Engineer: The target is a bacterial DUF2750 domain-containing protein, possibly just one domain. Its site combines loops with parts of helices and strands, and our binder is a nanobody.

Target: MSQSGSQAAAFFREVRQSRVVWLVRDNDGMPTHLSADDTRSLPFWSTSARAQRAAKIWGHGLRVESMPLETWRDRELPDYARDGLKIGINWSGSRLVGWDFTPLEVLNRLAAAD

Starting nanobody: EVQLLESGGGEVQPGGSLRLSCAASGFTVGYSIMSWYRQAPGKQREWVSTIYPSGNTFYAESVKGRFTISRDNAKNTLYLQMSSLRAEDTAVYYCAKEPFINPSSGSGGKGYAYWGQGTLVTVKP

The predicted pose of the binder on its target:
């Protein structure tokens, strides 16, 4: 399994336990990545440490923030789906590569463990 | 207002070199995620390279080792140095400022990618 696939699987275990989702942003919002299908992905991390590493790779004025898993699941993911955005999960490594998902795929993964 | 102007394209023989420039105004290149994309006729737009505010650079596998992205923050200008050019590199090349998106601000918070007009690179057969 690639490192990015292992990091994505860890996301779901870790947020179920912590109930917190982490992100990186500045005053203009969150950095995005263009996936292969020309869709923008918003990245999220399961721990502060993972988000801090990503912020260091990106540089310049970025800060790490968090929100409750329930807020992310119930309010944010539906809004991202409406806007046609994808979700990046635990992007890591010096190139900040990782798996992205539709918001529906994320919701299904979160529900499967309940 | 954000503006991006590409230049430096032209015709070149296989194995040749070109340097593309992208003059930016309305924002600071050194604080932005900046990319080069290209589009050959009848093909989808293809990501080529990205430089982050940190200075870290990334490349598509098809150009790695042949292309170098860089910037001059004093001139607010992005560059793409292309070498060992091949026929497959023929395309219109676009400079882009990658968007930051503020998901909590509704429709007014959607970021736009800003693109230049493009500069044509033709590698002769």

Analyst: All structures and binding effects here are predicted, not measured. Numbering runs sequentially along each chain, without an antibody scheme. Every swap is made in the nanobody, starting from the parent, the best design so far.

Engineer: What about N to V at position 56 and F to P at 58, in the CDR2 loop?

Analyst: Predicted affinity increases, and this becomes the parent. N56 hydrogen-bonds to the backbone of target I57, whereas V56 packs against target I57 and S94. Position 58 goes from touching target S94 and R95 to R95 alone, and binder I101 picks up target L42. Nonpolar packing may suit this patch, but neither swap is isolated.

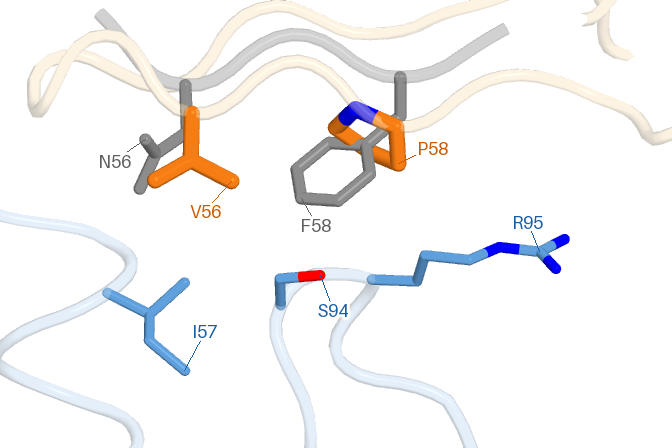
N to V at 56 and F to P at 58 beside target I57, S94 and R95, with old side chains gray, new ones orange and the target blue. Only one of the repeated predictions is pictured each time, with dashes for its possible hydrogen bonds; the text follows the consensus of the predictions, so the two can differ.

Engineer: And S to I at 54 in CDR2, with F to I at 100 in CDR3?

Analyst: A large predicted loss, with no reliable pose. In the parent, S54 hydrogen-bonds to the target backbone at I57 and W58, while F100 lies against target D26, D28 through P31, and L62. Isoleucine supplies neither a hydroxyl nor a broad ring, so either swap could be responsible.

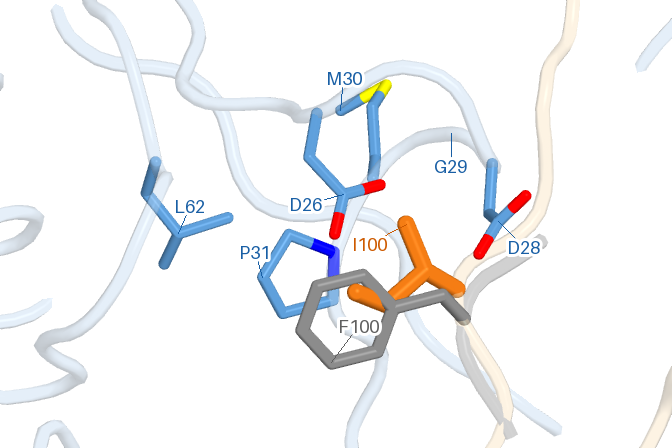
F to I at 100 beside target D26, D28 through P31, and L62.

Engineer: How about Y to G at 31 in CDR1, with V to E at 56?

Analyst: The pair is computed to be unfavorable. Y31 rests on target H60, which glycine hardly reaches. E56 keeps valine's contact with target I57 but not S94. Reduced packing at either spot may explain it.

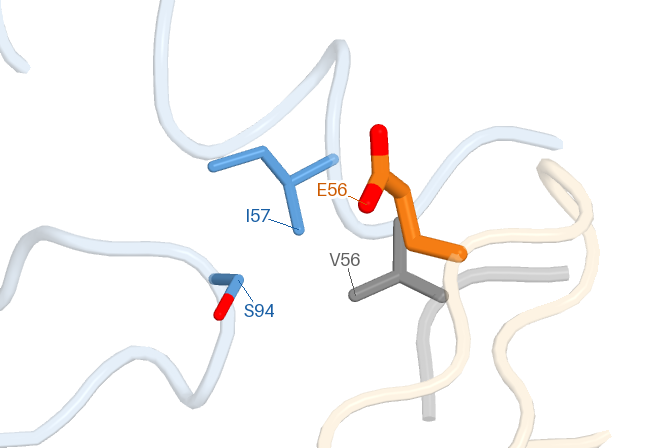
V to E at 56 beside target I57 and S94.

Engineer: What of F to G at 100 and I to L at 101?

Analyst: Predicted affinity decreases sharply, and the binder cannot be placed confidently. Glycine removes the whole F100 ring. The parent's I101 bonds backbone to backbone with target M30 and touches target T32, R40 and L42. The missing ring seems the likelier cause, though leucine may contribute.

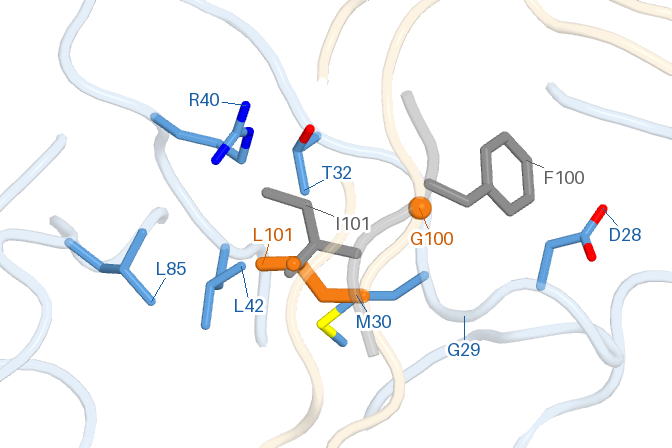
F to G at 100 and I to L at 101 near target M30, T32 and R40.

Engineer: Take Y to R at 52 in CDR2 and P to A at 99 in CDR3.

Analyst: That is computed to be strongly unfavorable, leaving no trustworthy pose. Y52 ordinarily meets target I57, W58 and L96, a hydrophobic patch that probably suits a charge poorly. P99 hydrogen-bonds through its backbone to target T32 and leans on target R40, and alanine lacks its rigidity.

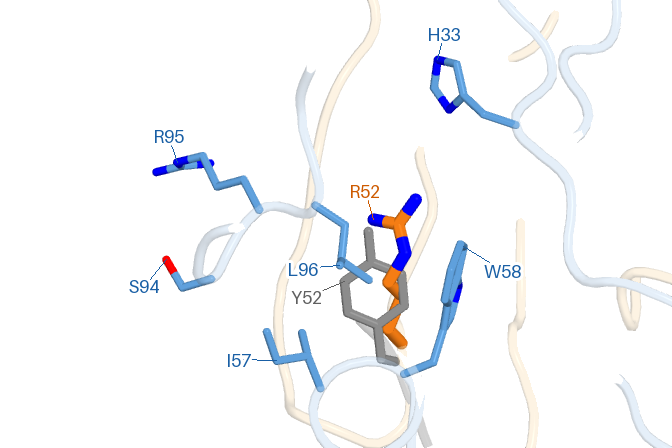
Y to R at 52 near target I57, W58 and L96.

Engineer: What about I to E at 33 in CDR1 and N to K at 102 in CDR3?

Analyst: A predicted gain, so both swaps carry forward. I33 only packs against target W58, while E33 hydrogen-bonds to target H33 and W58, whose rings can donate to a carboxylate. N102 grazes target R25 and N27 through G29, while K102 bonds to the backbone of target N27 and rests against acidic D28. Either new polar pairing could help.

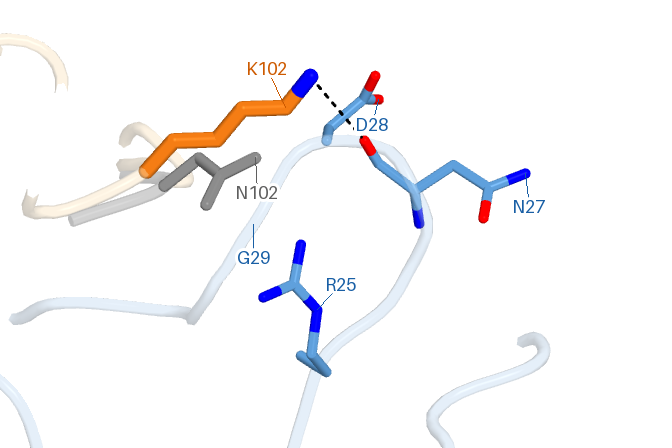
N to K at 102 beside target R25, N27, D28 and G29.

Engineer: And P to Y at 53 in CDR2, with G to H at 108 in CDR3?

Analyst: Predicted affinity decreases. Position 53 trades target H60 for W58, and H108, like glycine, scarcely reaches the target. Binder Y52 loses a hydrogen bond to the backbone of target R95, and binder V56 and P58 lose target S94, all contacts of the current parent. That suggests CDR2 shifts.

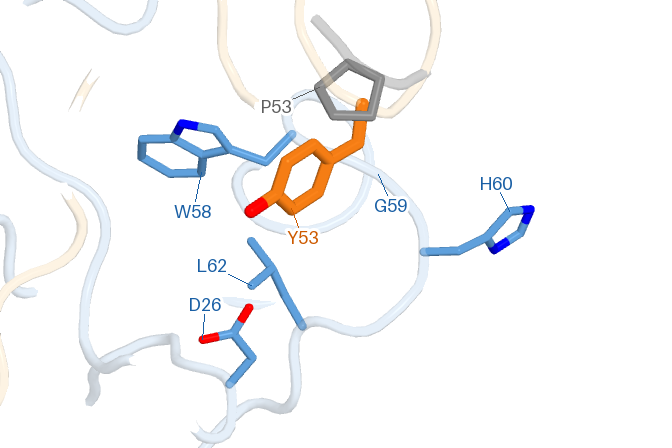
P to Y at 53 near target W58 and H60.

Engineer: How do P to G at 99 and K to L at 110 fare in CDR3?

Analyst: They bring a predicted loss. G99 retains the backbone bonds to target T32 but gives up proline's packing against target R40. Neither residue at 110 makes a stable contact, so lost packing or rigidity at 99 is a plausible cause.

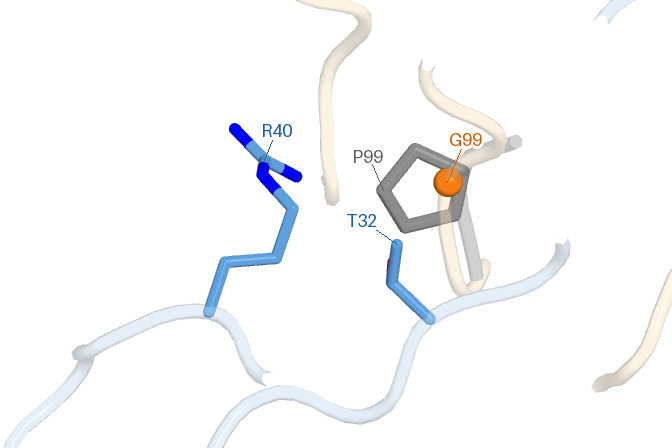
P to G at 99 beside target T32 and R40.

Engineer: What about S to E at 54, with G to D at 106 in CDR3?

Analyst: The predicted loss is large, and the pose is unresolved. Glutamate may fit poorly where little S54 bonds to the target backbone. G106 has no lasting contact, though replacing it could alter the loop's shape.

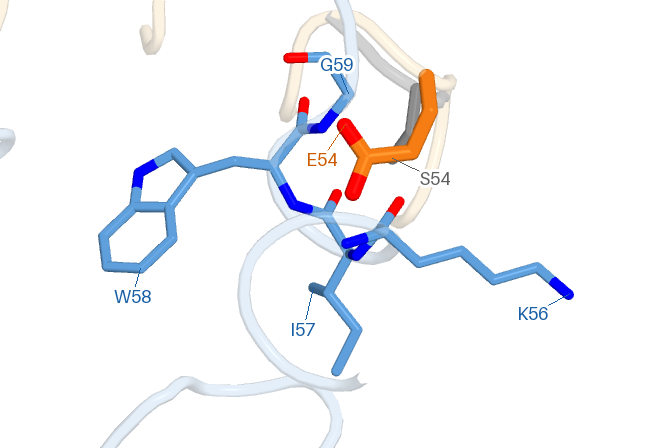
S to E at 54, overlaid on the parent's pose, near target I57 and W58.

Engineer: And I to W at 101 with K to R at 102?

Analyst: Predicted affinity decreases greatly, with no dependable pose. This parent's I101 contacts target M30, T32 and L85, and its K102 meets target N27 and D28. Arginine preserves the charge, so added bulk at either position may be the trouble.

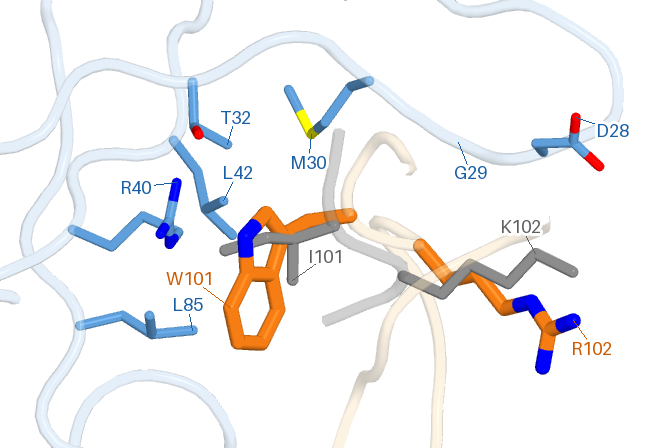
I to W at 101 and K to R at 102 near target D28, M30 and T32.

Engineer: Consider Y to M at 52 and P to L at 53.

Analyst: The design is computed to be highly unfavorable. M52 keeps target I57 and W58 but loses L96 and the R95 bond. L53 exchanges packing against target H60 for a backbone bond with W58. Binder E33 loses its bond to target H33, and binder V56 its packing. A new bond from binder S104 to target E76 apparently cannot compensate.

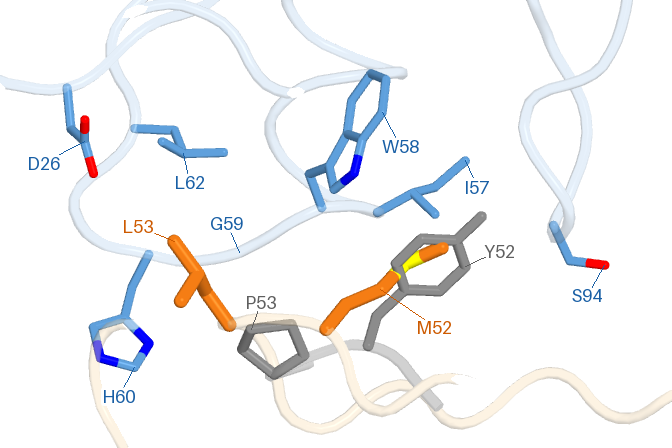
Y to M at 52 and P to L at 53 near target I57, W58 and H60.

Engineer: What of Y to R at 52 with S to D at 54?

Analyst: A steep predicted loss, without a credible pose. Charges replace both the ring on the target's hydrophobic patch and the serine against its backbone, and burying either may be costly.

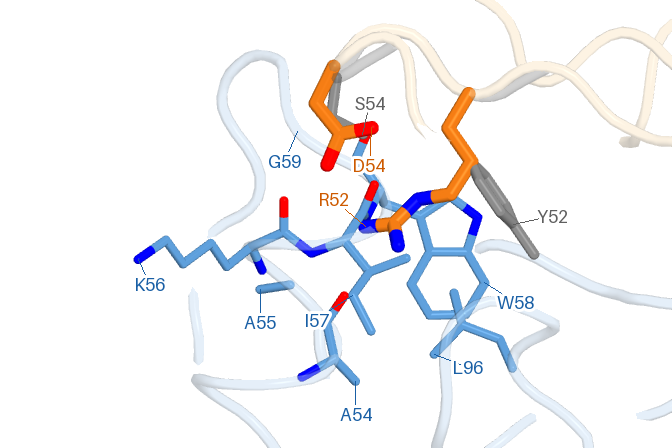
Y to R at 52 and S to D at 54, overlaid on the parent's pose, near target I57, W58 and L96.

Engineer: And E to S at 98 with K to L at 102, both in CDR3?

Analyst: Predicted affinity decreases markedly, and placement is uncertain. Serine cannot reproduce E98's salt bridge to target R40, and leucine lacks lysine's amine for the target N27 and D28 loop. Both could matter.

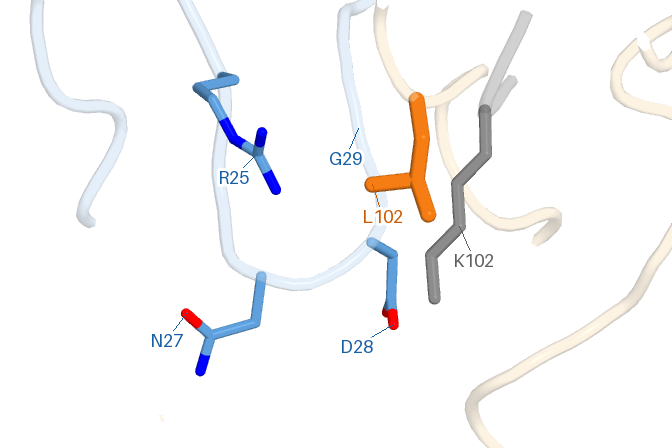
K to L at 102 beside target N27 and D28.

Engineer: How about S to F at 54 and E to D at 98?

Analyst: This is computed to be very unfavorable, with no convincing pose. Phenylalanine may crowd the target backbone that S54 bonds to. Aspartate keeps the charge but may fall short of target R40.

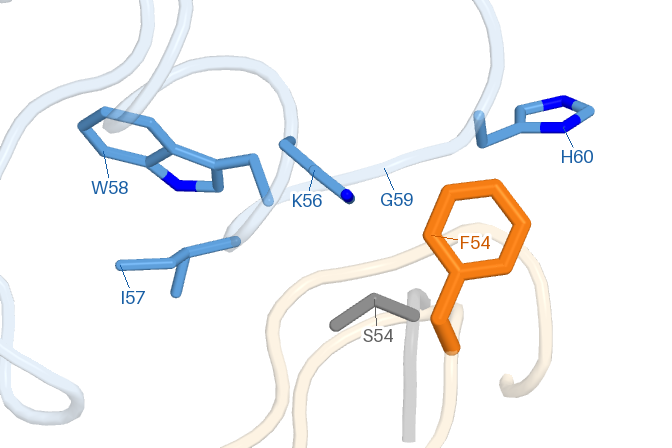
S to F at 54, overlaid on the parent's pose, near target I57 and W58.

Engineer: What about F to Y at 100 and I to L at 101?

Analyst: Predicted affinity decreases. Y100 touches the same target residues as phenylalanine, while L101 keeps target M30 and T32 but loses L85. The pose survives here, unlike with G100 beside the same leucine, which suggests the aromatic ring helps anchor it.

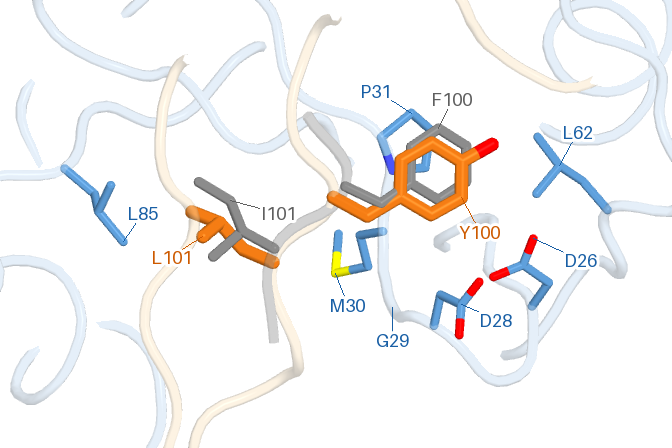
F to Y at 100 and I to L at 101 near target M30, P31 and L85.

Engineer: And P to D at 99 with I to W at 101?

Analyst: A large predicted loss. D99 gives up the target T32 bonds and R40 packing for a backbone bond to R40. W101 keeps target M30 and L85 and reaches R40, L42 and Y80, but leaves T32. Binder P103 also loses target Y80, so the new contacts may come from a displaced loop.

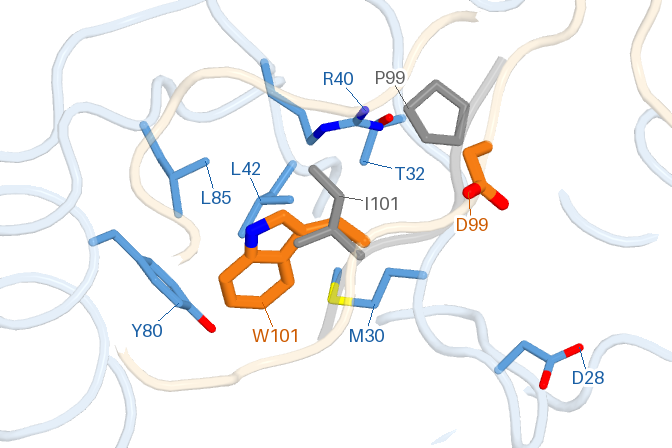
P to D at 99 and I to W at 101 near target T32, R40 and Y80.

Engineer: Take P to E at 58, with A to Q at 113 in CDR3.

Analyst: Predicted affinity decreases steeply, and no clear pose emerges. The parent's P58 sits against target S94 and R95, while its A113 just brushes target R40. An acid near arginine looks reasonable, and these contacts don't explain the size of the loss.

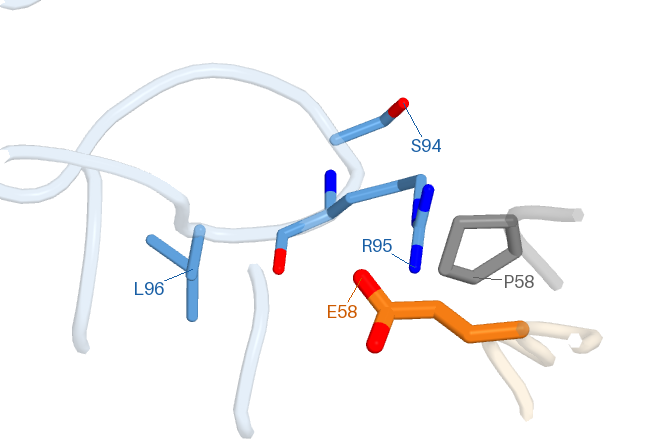
P to E at 58 beside target S94, R95 and L96.

Engineer: What of V to M at 56 and F to S at 100?

Analyst: Together they are computed to be strongly unfavorable, with the pose in doubt. Serine is probably too small to cover the target loop around M30 as F100 does, and methionine may fit target I57 and S94 less neatly than valine.

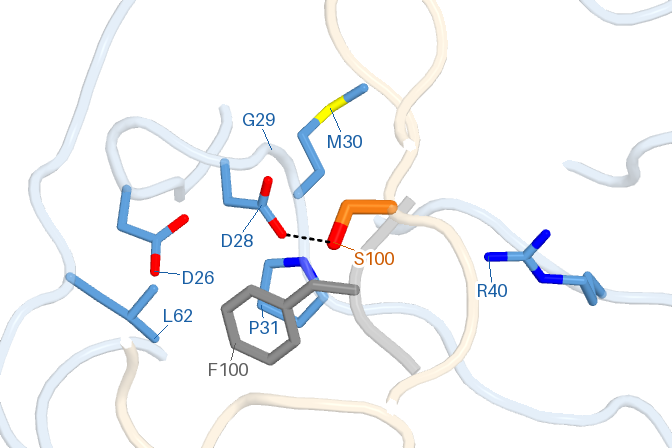
F to S at 100 near target D26, M30, P31 and L62.

Engineer: And S to G at 104 with G to M at 108, both in CDR3?

Analyst: The pair is computed to be favorable and carries forward. M108 packs against target D83, which glycine only skims, and binder E33 adds packing against target W58. Position 104 has no stable contact either way. Methionine's reach or glycine's flexibility could be responsible.

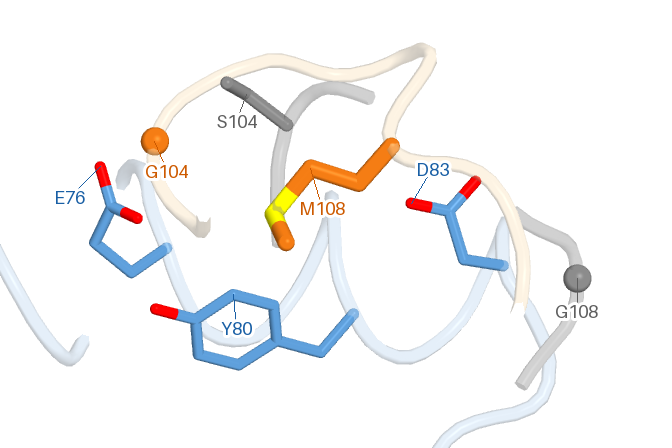
S to G at 104 and G to M at 108, with the old binder overlaid on the new pose, near target E76, Y80 and D83.

Engineer: Which design ranks highest overall?

Analyst: The one carrying E33, V56, P58, K102, G104 and M108. Its predicted gain over the start is large, and its modelled interface is moderately confident.

Sequence: EVQLLESGGGEVQPGGSLRLSCAASGFTVGYSEMSWYRQAPGKQREWVSTIYPSGVTPYAESVKGRFTISRDNAKNTLYLQMSSLRAEDTAVYYCAKEPFIKPGSGSMGKGYAYWGQGTLVTVKP

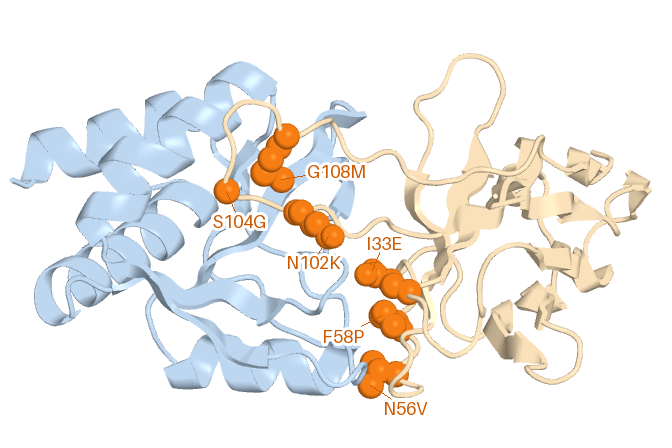
The whole final complex, with the target pale blue, the binder pale orange and side chains that differ from the start as orange spheres.

Engineer: What does this target want from a binder?

Analyst: The swaps come in pairs, so individual preferences are inferred. In CDR3, the predictions favor glutamate at 98 for target R40, rigid proline at 99, aromatic phenylalanine at 100 and isoleucine at 101 along the target loop around M30 and T32. They also favor lysine at 102 near target D28 and methionine at 108 reaching target D83.

Around target I57 and W58, they favor a hydrogen-bond acceptor at binder position 33, tyrosine at 52, small polar serine at 54 and compact valine at 56. Binder Y31 and P53 cover target H60, and binder P58 meets target R95. They disfavor designs that remove the rings at 52 or 100, put bulk or charge at 54, place tryptophan at 101, or replace the prolines at 53 and 99.